# A helical minibinder for a Bacillaceae DUF1643 protein

Target, a DUF1643 domain-containing protein from Bacillaceae: MASKPKSLQYYRIVNDDSINNYRYLLSFKSRNNPISESVSIILMNPSKAGLYNNVEKVDRTIGKVLCWCNSNGYNKVDILNLFPYREPDPENLIKLKSNILMGDYQKCNQIIKDTCDTVDKIIIAWGNCEGIVPSIVQERVEYIFSLLDINKVFHVGEKTETGNPRHGRMWNGNPTLNKW

Starting binder, 70 residues: MIKEAIKELREIQRGVAGSAFDVALLEEVLEIAGASDEAQSRAYSIRMSLRKILFDIKKVLDELYREDAQ

Backbone model:
């Protein structure tokens, strides 16, 4: 008998704002720690994790993020993305026109701003953004920073060799939270 | 007040950064459509001008943050 993933033993999905190939927000709440800090986490783009016909699914990326969050006592975890288009394979991402990655651009930006405004800590975790045109990434990141209170911005572990925040899929062990 | 100036400049920053992102998308559209070298070069120059504006905005913000911390 397969056991429930450890991350789903710690957290349940309380919001999945998705339509077609886009996910704008995926929110989790701790099953065991209702009175602690909330955190927003900004990844590159959505993975396969989500709520499908009332079935909770997680994958390796979200599993690592949630395990880290549980080890660090976060009650509510909001997963946001630079680009709301769900495609985990960079070989498939690079084939898409970049405007397709944004979906409903105004909705995406508003959700990021509104969600991040409700927390004291925002963790950026988008990695090197492989599979997306570099100039598009550069300007998207610049825009996202213009939405955020920089005093709330953190990253986990060490930056990548090119100076980007470590992607959540690389949060092995219990790496430290660092001010950006 | 310094805090209100920071807030207003951050709103300006957001607008300029959004425009720069839109121009980056436009550059891709122009390339795919096979637009002239001149059109593509001018779009790139627009984005570079917007980035220079963002650089200057960041410089002003740095000064305002220092003044606010005093």
């Amino acid at each position: 008998m397969a056991s429930k993933p450890k991350s789903l033993q710690y957290y349940r999905i309380v919001n999945d704002d998705s339509i077609n190939n886009y996910r704008y927000l995926l929110s989790f709440k701790s099953r065991n720690n209702p009175i602690s800090e909330s955190v927003s986490i900004i990844l590159m783009n959505p993975s396969k994790a989500g709520l499908y016909n009332n079935v909770e699914k997680v994958d390796r990326t979200i599993g690592k993020v949630l395990c880290w969050c549980n080890s660090n006592g976060y009650n509510k975890v909001d997963i946001l993305n630079l680009f709301p288009y769900r495609e985990p394979d960079p070989e498939n991402l690079i084939k898409l026109k970049s405007n397709i990655l944004m979906g409903d651009y105004q909705k995406c930006n508003q959700i990021i701003k509104d969600t991040c405004d409700t927390v004291d800590k925002i963790i950026i975790a988008w990695g090197n953004c492989e599979g997306i045109v570099p100039s598009i990434v550069q300007e998207r990141v610049e825009y996202i920073f213009s939405l955020l209170d920089i005093n709330k911005v953190f990253h986990v572990g060490e930056k990548t060799e090119t100076g980007n925040p470590r992607h959540g899929r690389m949060w092995n062990g219990n790496p430290t939270l660092n001010k950006w | 007040m310094i805090k209100e100036a920071i807030k207003e400049l951050r709103e300006i920053q957001r607008g300029v950064a959004g425009s720069a992102f839109d121009v980056a998308l436009l550059e891709e559209v122009l390339e795919i459509a096979g637009a002239s070298d001149e059109a593509q070069s001018r779009a790139y120059s627009i984005r570079m001008s917007l980035r220079k504006i963002l650089f200057d905005i960041k410089k002003v913000l740095d000064e305002l943050y220092r003044e606010d911390a005093q």

The site was mostly helical, spanning target K97 to Y105 and S135 to L148. The binder's first helix lay across both stretches, while its second brought basic side chains to target E139 and E142. All structures and binding effects here were computed, so each outcome is a prediction rather than a measurement. Every change was made to the binder, on the best version so far, called the working design.

## The E142 and S146 end and the neighboring charges

Introducing Q13->Y, V29->M and D56->S raised predicted affinity. Binder Q13 had rested against target S146; the longer tyrosine kept that contact and hydrogen-bonded to target E142, although binder A17 and L54 loosened from that glutamate. Positions 29 and 56 had no lasting target contact before or after, making Y13 a plausible but unproven source of the gain. All three changes entered the working design.

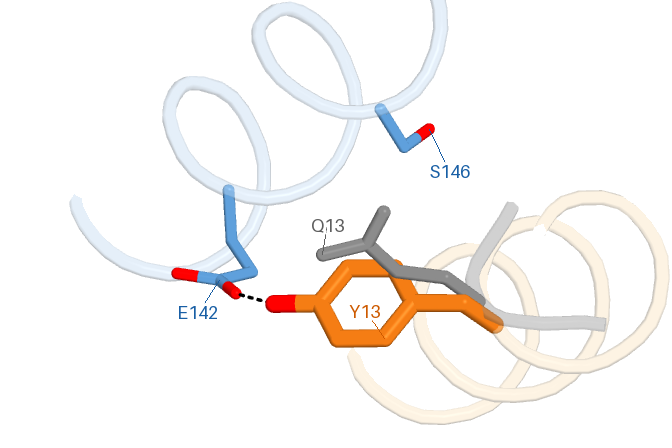
Q13->Y beside target E142 and S146, with the old side chain gray, the new one orange and the target's residues blue. Throughout, dashed lines are the polar contacts of just the one model drawn; only those that persist from model to model count as bonds in the text.

With A17->Y, R47->S and R51->H, predicted engagement was severely impaired, and no reliable bound arrangement emerged. Both binder arginines had formed salt bridges with target E139, which serine and a mostly neutral histidine could hardly replace. Tyrosine may also have crowded target Y143, where binder A17 had fitted. The changes were dropped.

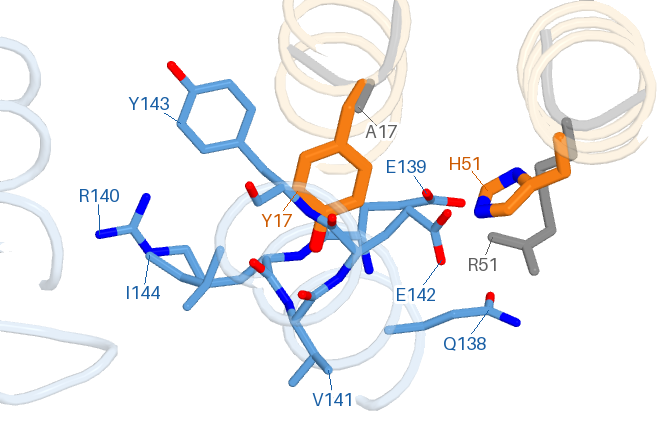
A17->Y and R51->H laid onto the earlier pose, near target Q138 to I144.

Modelled engagement by the R14->Q, A20->R variant waned sharply, leaving its placement uncertain. Binder R14 had lain along target Y143, S146 and L147 and hydrogen-bonded to the S146 backbone, while binder A20 touched target E139. Glutamine offered less reach, and arginine at 20 may have been too large despite its complementary charge. The pair was set aside.

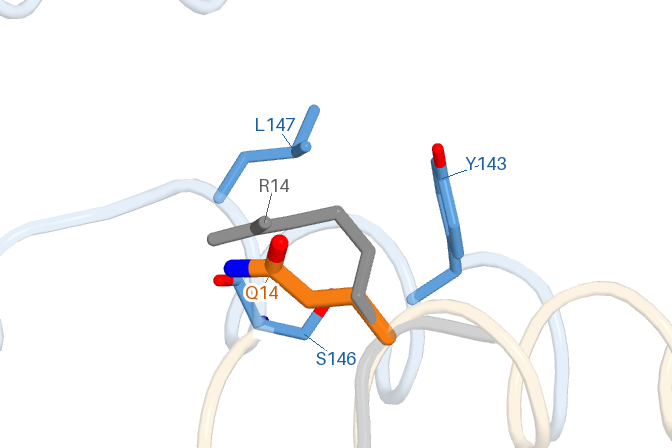
R14->Q laid onto the earlier pose, near target Y143, S146 and L147.

## The hydrophobic center and its borders

For the F21->K, A24->V, L25->F variant, predicted affinity fell far below the working design's, with no dependable docking. Binder F21 had nestled among target M102, Y105, I136, E139 and R140, with binder A24 and L25 also meeting I136. A charge in that partly greasy hollow, plus extra bulk beside it, plausibly spoiled the fit. None was retained.

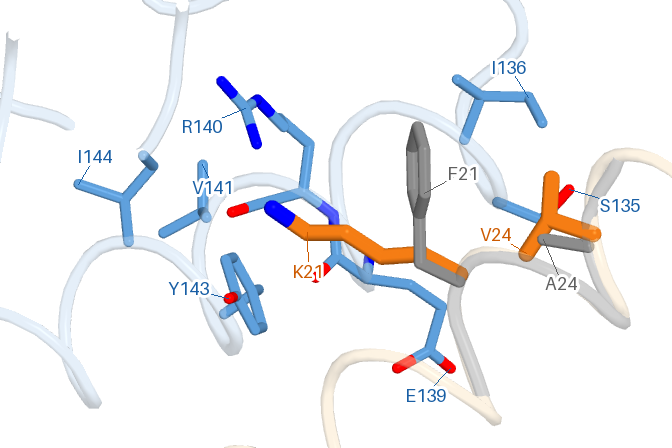
F21->K and A24->V laid onto the earlier pose, near target I136, E139, R140 and Y143.

R14->P, E28->A and R47->P probably impaired binding greatly, and the complex could not be modelled with confidence. Alanine could not repeat binder E28's hydrogen bonds to target S98. The prolines replaced arginines that had held target S146 and E139, and likely disrupted both binder helices, so this rejected design said little about position 28.

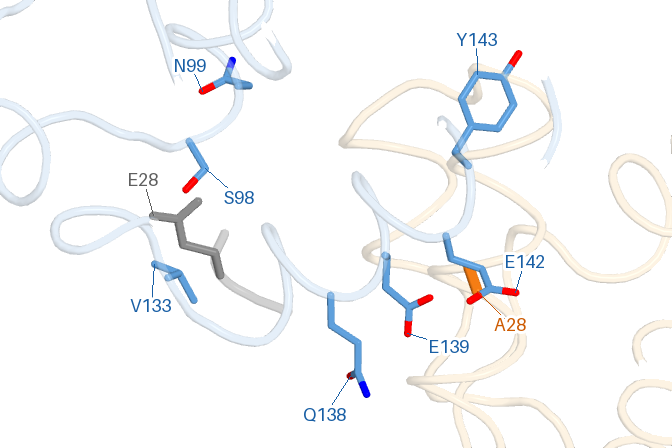
E28->A laid onto the earlier pose, with target S98, N99 and V133 among the residues drawn.

When A17->M, F21->I and L25->T were introduced, the predicted complex was much weaker and its geometry unresolved. Isoleucine lacked the broad ring of binder F21, and threonine offered less nonpolar surface than L25 had presented to target S98, N99 and I136. Both are also β-branched, which suits helices less well. Methionine added bulk by target Y143. The working design stood.

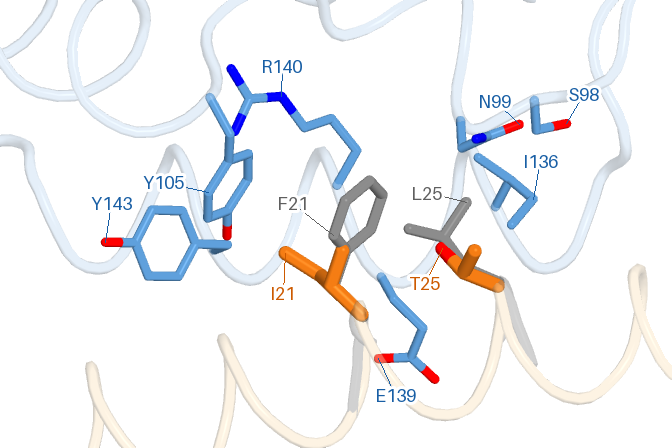
F21->I and L25->T laid onto the earlier pose, near target S98, Y105, I136 and R140.

Introducing A20->L and F21->M kept predicted affinity about level. Leucine touched target E139 as alanine had. Methionine lost target Y105 but retained the ring's other partners, suggesting that a flexible hydrophobic chain could fill much of the hollow. Binder A17 and L54 regained target E142, and binder R51 formed a salt bridge with it. Without a clear gain, neither change was adopted.

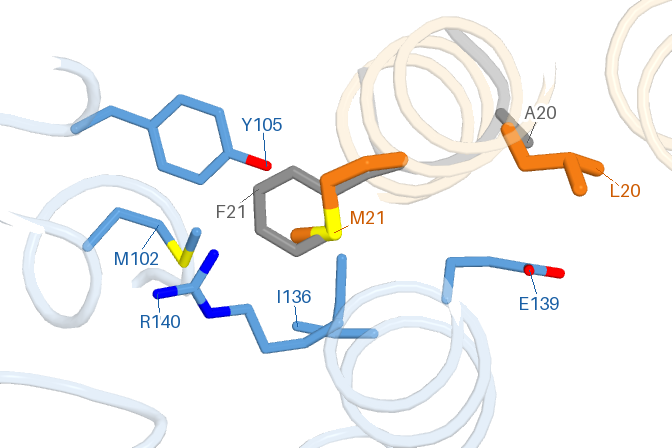
F21->M and A20->L among target M102, Y105, I136, E139 and R140.

## Around E139, K97 and Y143

With L25->Q, I32->Q and R47->Y, expected engagement suffered heavily, and no credible binding mode remained. Polar amides replaced the binder's nonpolar contacts with target I136 and K97, while tyrosine could not supply R47's salt bridge to target E139. Any of these losses could have mattered, and all three changes were discarded.

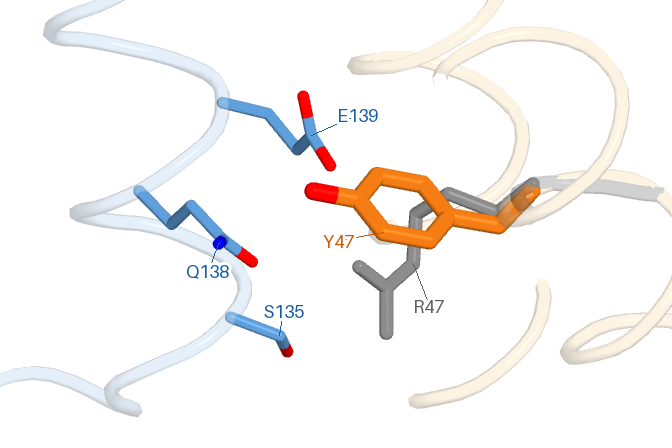
R47->Y laid onto the earlier pose, near target S135, Q138 and E139.

Predicted engagement by the I32->V, R51->M variant dropped steeply, without a trustworthy bound structure. Valine shortened the side chain that had touched target K97. Methionine retained much of binder R51's length, which had lain against target Q138, but lacked the charge that paired with E139. Neither was kept.

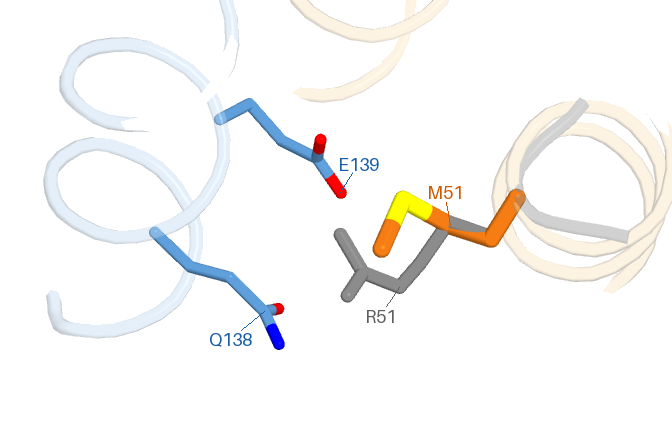
R51->M laid onto the earlier pose, near target Q138 and E139.

For the A5->L, G18->S, I32->V variant, computed affinity fell. Binder V32 no longer reached target K97, and position 5 stayed off the interface. Binder G18 had only grazed target Y105 and Y143; serine settled against Y143, while binder R14 lost it and R10 gained a hydrogen bond to the target S146 backbone. This design was also dropped, but it still docked with V32, pointing to R51->M as the likelier cause of the preceding collapse.

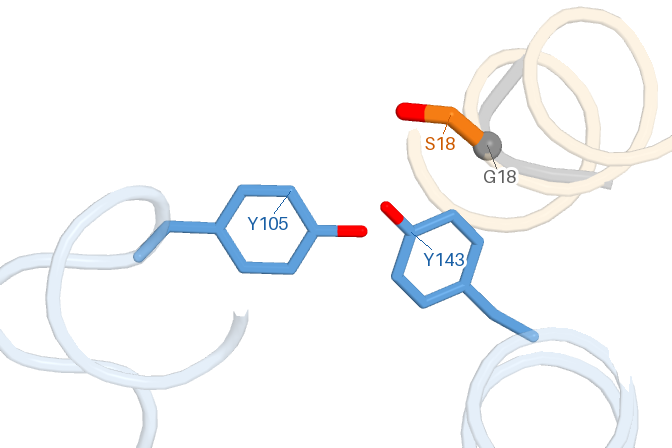
G18->S beside target Y105 and Y143.

## Side-chain size near I136 and Y105

A24->N and L25->M probably weakened binding greatly, leaving the binder's position in doubt. Binder A24 had sat against target I136 and E139, where a larger, polar asparagine may have fitted poorly. Methionine preserved hydrophobicity at 25 but not the branched shape that had met target I136. The pair went no further.

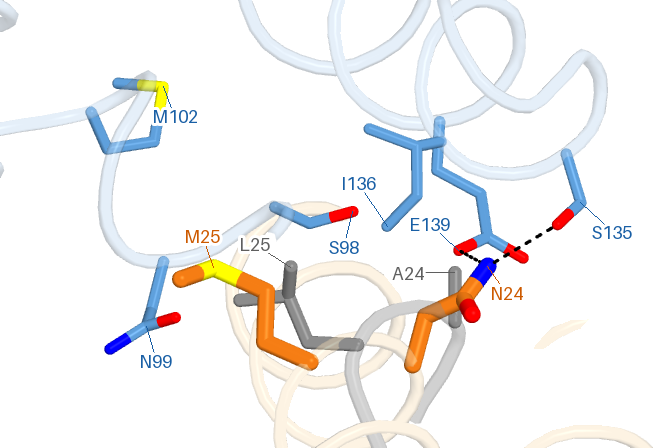
A24->N and L25->M near target S98, M102, I136 and E139.

When G18->Y and A20->H were introduced, the modelled complex was far weaker, with no settled orientation. Rings replaced very small binder residues facing target Y105, Y143 and E139. Since leucine at 20 had been accommodated, crowding at 18 or histidine's polarity seemed likelier than size at 20 alone. The working design was unchanged.

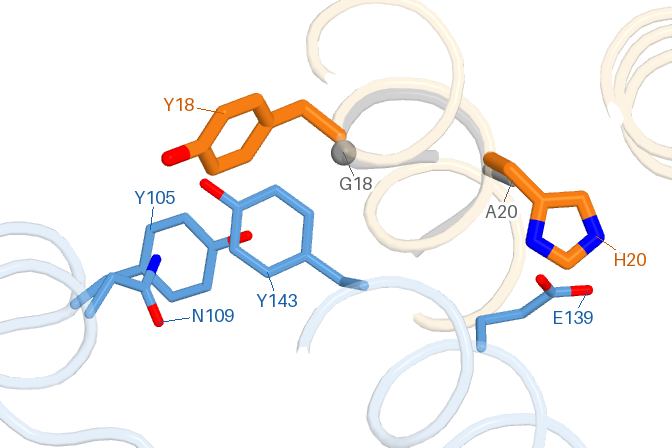
G18->Y and A20->H laid onto the earlier pose, near target Y105, N109, E139 and Y143.

Introducing A24->L, L25->F and L54->N lowered predicted affinity drastically, and docking became unreliable. Binder positions 24 and 25 both grew against target I136, so overfilling was again plausible. Binder L54 had only brushed target E142, though asparagine could have destabilized its helix. These changes were abandoned.

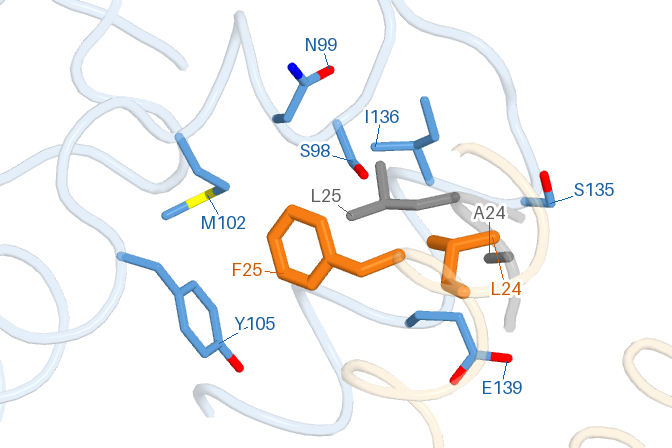
L25->F and A24->L near target S98, Y105, I136 and E139.

## The rims and the central hollow

With R14->I, E28->D and R51->K, expected engagement was impaired. Binder I14 still touched target S146 but lost the backbone hydrogen bond, along with Y143 and L147. Binder D28 preserved the hydrogen bonds to target S98, and K51 formed salt bridges with target E139 and E142. Position 14 thus showed the clearest loss, though its effect was not isolated. The set was not carried forward.

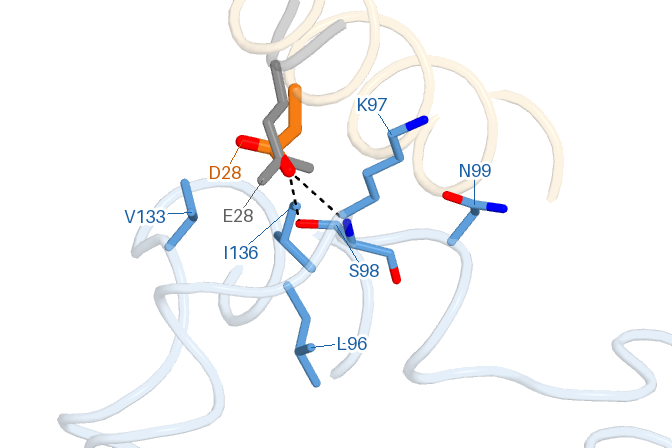
E28->D near target K97, S98, N99 and I136.

Predicted engagement by the R14->Q, E28->T variant intensified. Binder Q14 gave up target Y143 and L147 but, unlike isoleucine, kept the hydrogen bond to the S146 backbone. Binder T28 traded the hydrogen bonds with target S98 for contact with K97 and L101. The center shifted too: binder L25 left target S98 for L101 and Y105, and binder F21 exchanged target M102 and I136 for F83. Better hydrophobic seating may explain the gain. Both changes joined the working design, and Q14's presence here cast suspicion on A20->R in their earlier pairing.

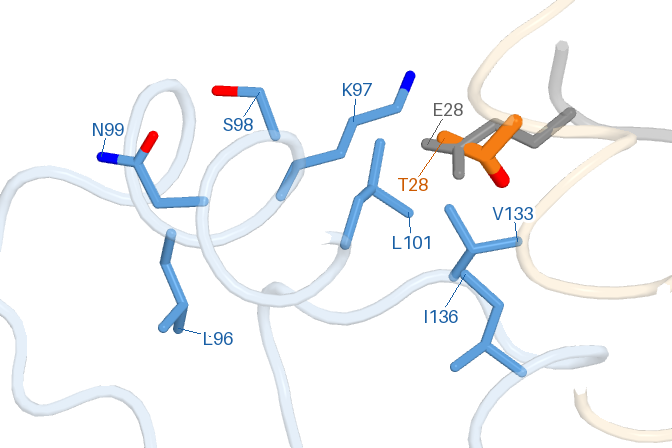
E28->T near target K97, S98, L101 and I136.

For the A20->D, F21->Y variant, predicted affinity plunged, and no convincing complex was obtained. Aspartate put a negative charge beside target E139. Tyrosine added a hydroxyl to the ring lodged among target F83, Y105, E139 and R140, perhaps without room or a partner for it. Neither change was accepted.

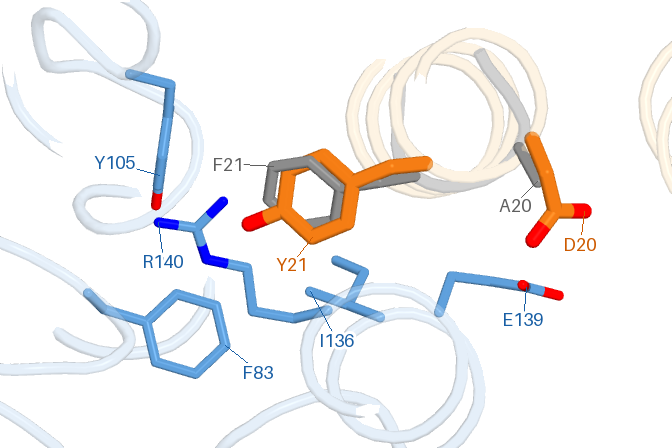
F21->Y and A20->D laid onto the earlier pose, near target F83, Y105, E139 and R140.

## What the site favors

The best design carried Q13->Y, R14->Q, E28->T, V29->M and D56->S. It was predicted to bind far better than the start, with a confidently modelled interface in which binder M29 now touched target L101, E31 formed a salt bridge with target K97, and I32 met target S98.

Final binder: MIKEAIKELREIYQGVAGSAFDVALLETMLEIAGASDEAQSRAYSIRMSLRKILFSIKKVLDELYREDAQ

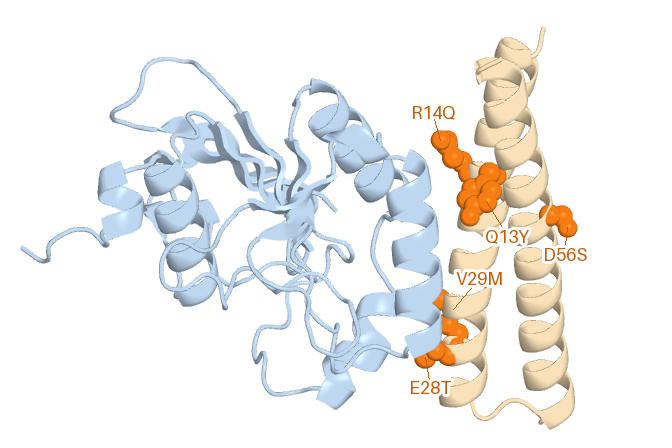
The final complex, with the target pale blue, the binder pale orange and side chains differing from the start as orange spheres.

Because changes always came in groups, the preferences at individual positions remain inferences. The predictions favored a hydrophobic center: binder F21 against target F83 and Y105, with methionine a possible substitute, and binder L25 against target L101, Y105 and I136. Around it they favored small residues at 17, 18 and 24, and alanine or possibly leucine at 20.

At the edges, they favored binder R47 and R51 paired with target E139, Y13 hydrogen-bonded to target E142, and a donor at 14, such as glutamine, for the target S146 backbone. Compact T28 suited the surface by target K97 and L101, with isoleucine retained at 32. They disfavored designs that put polar groups in the center, bulk at 18 or 24, charge at 20 or proline in the helices, and those that replaced L25 or neutralized position 47 or 51.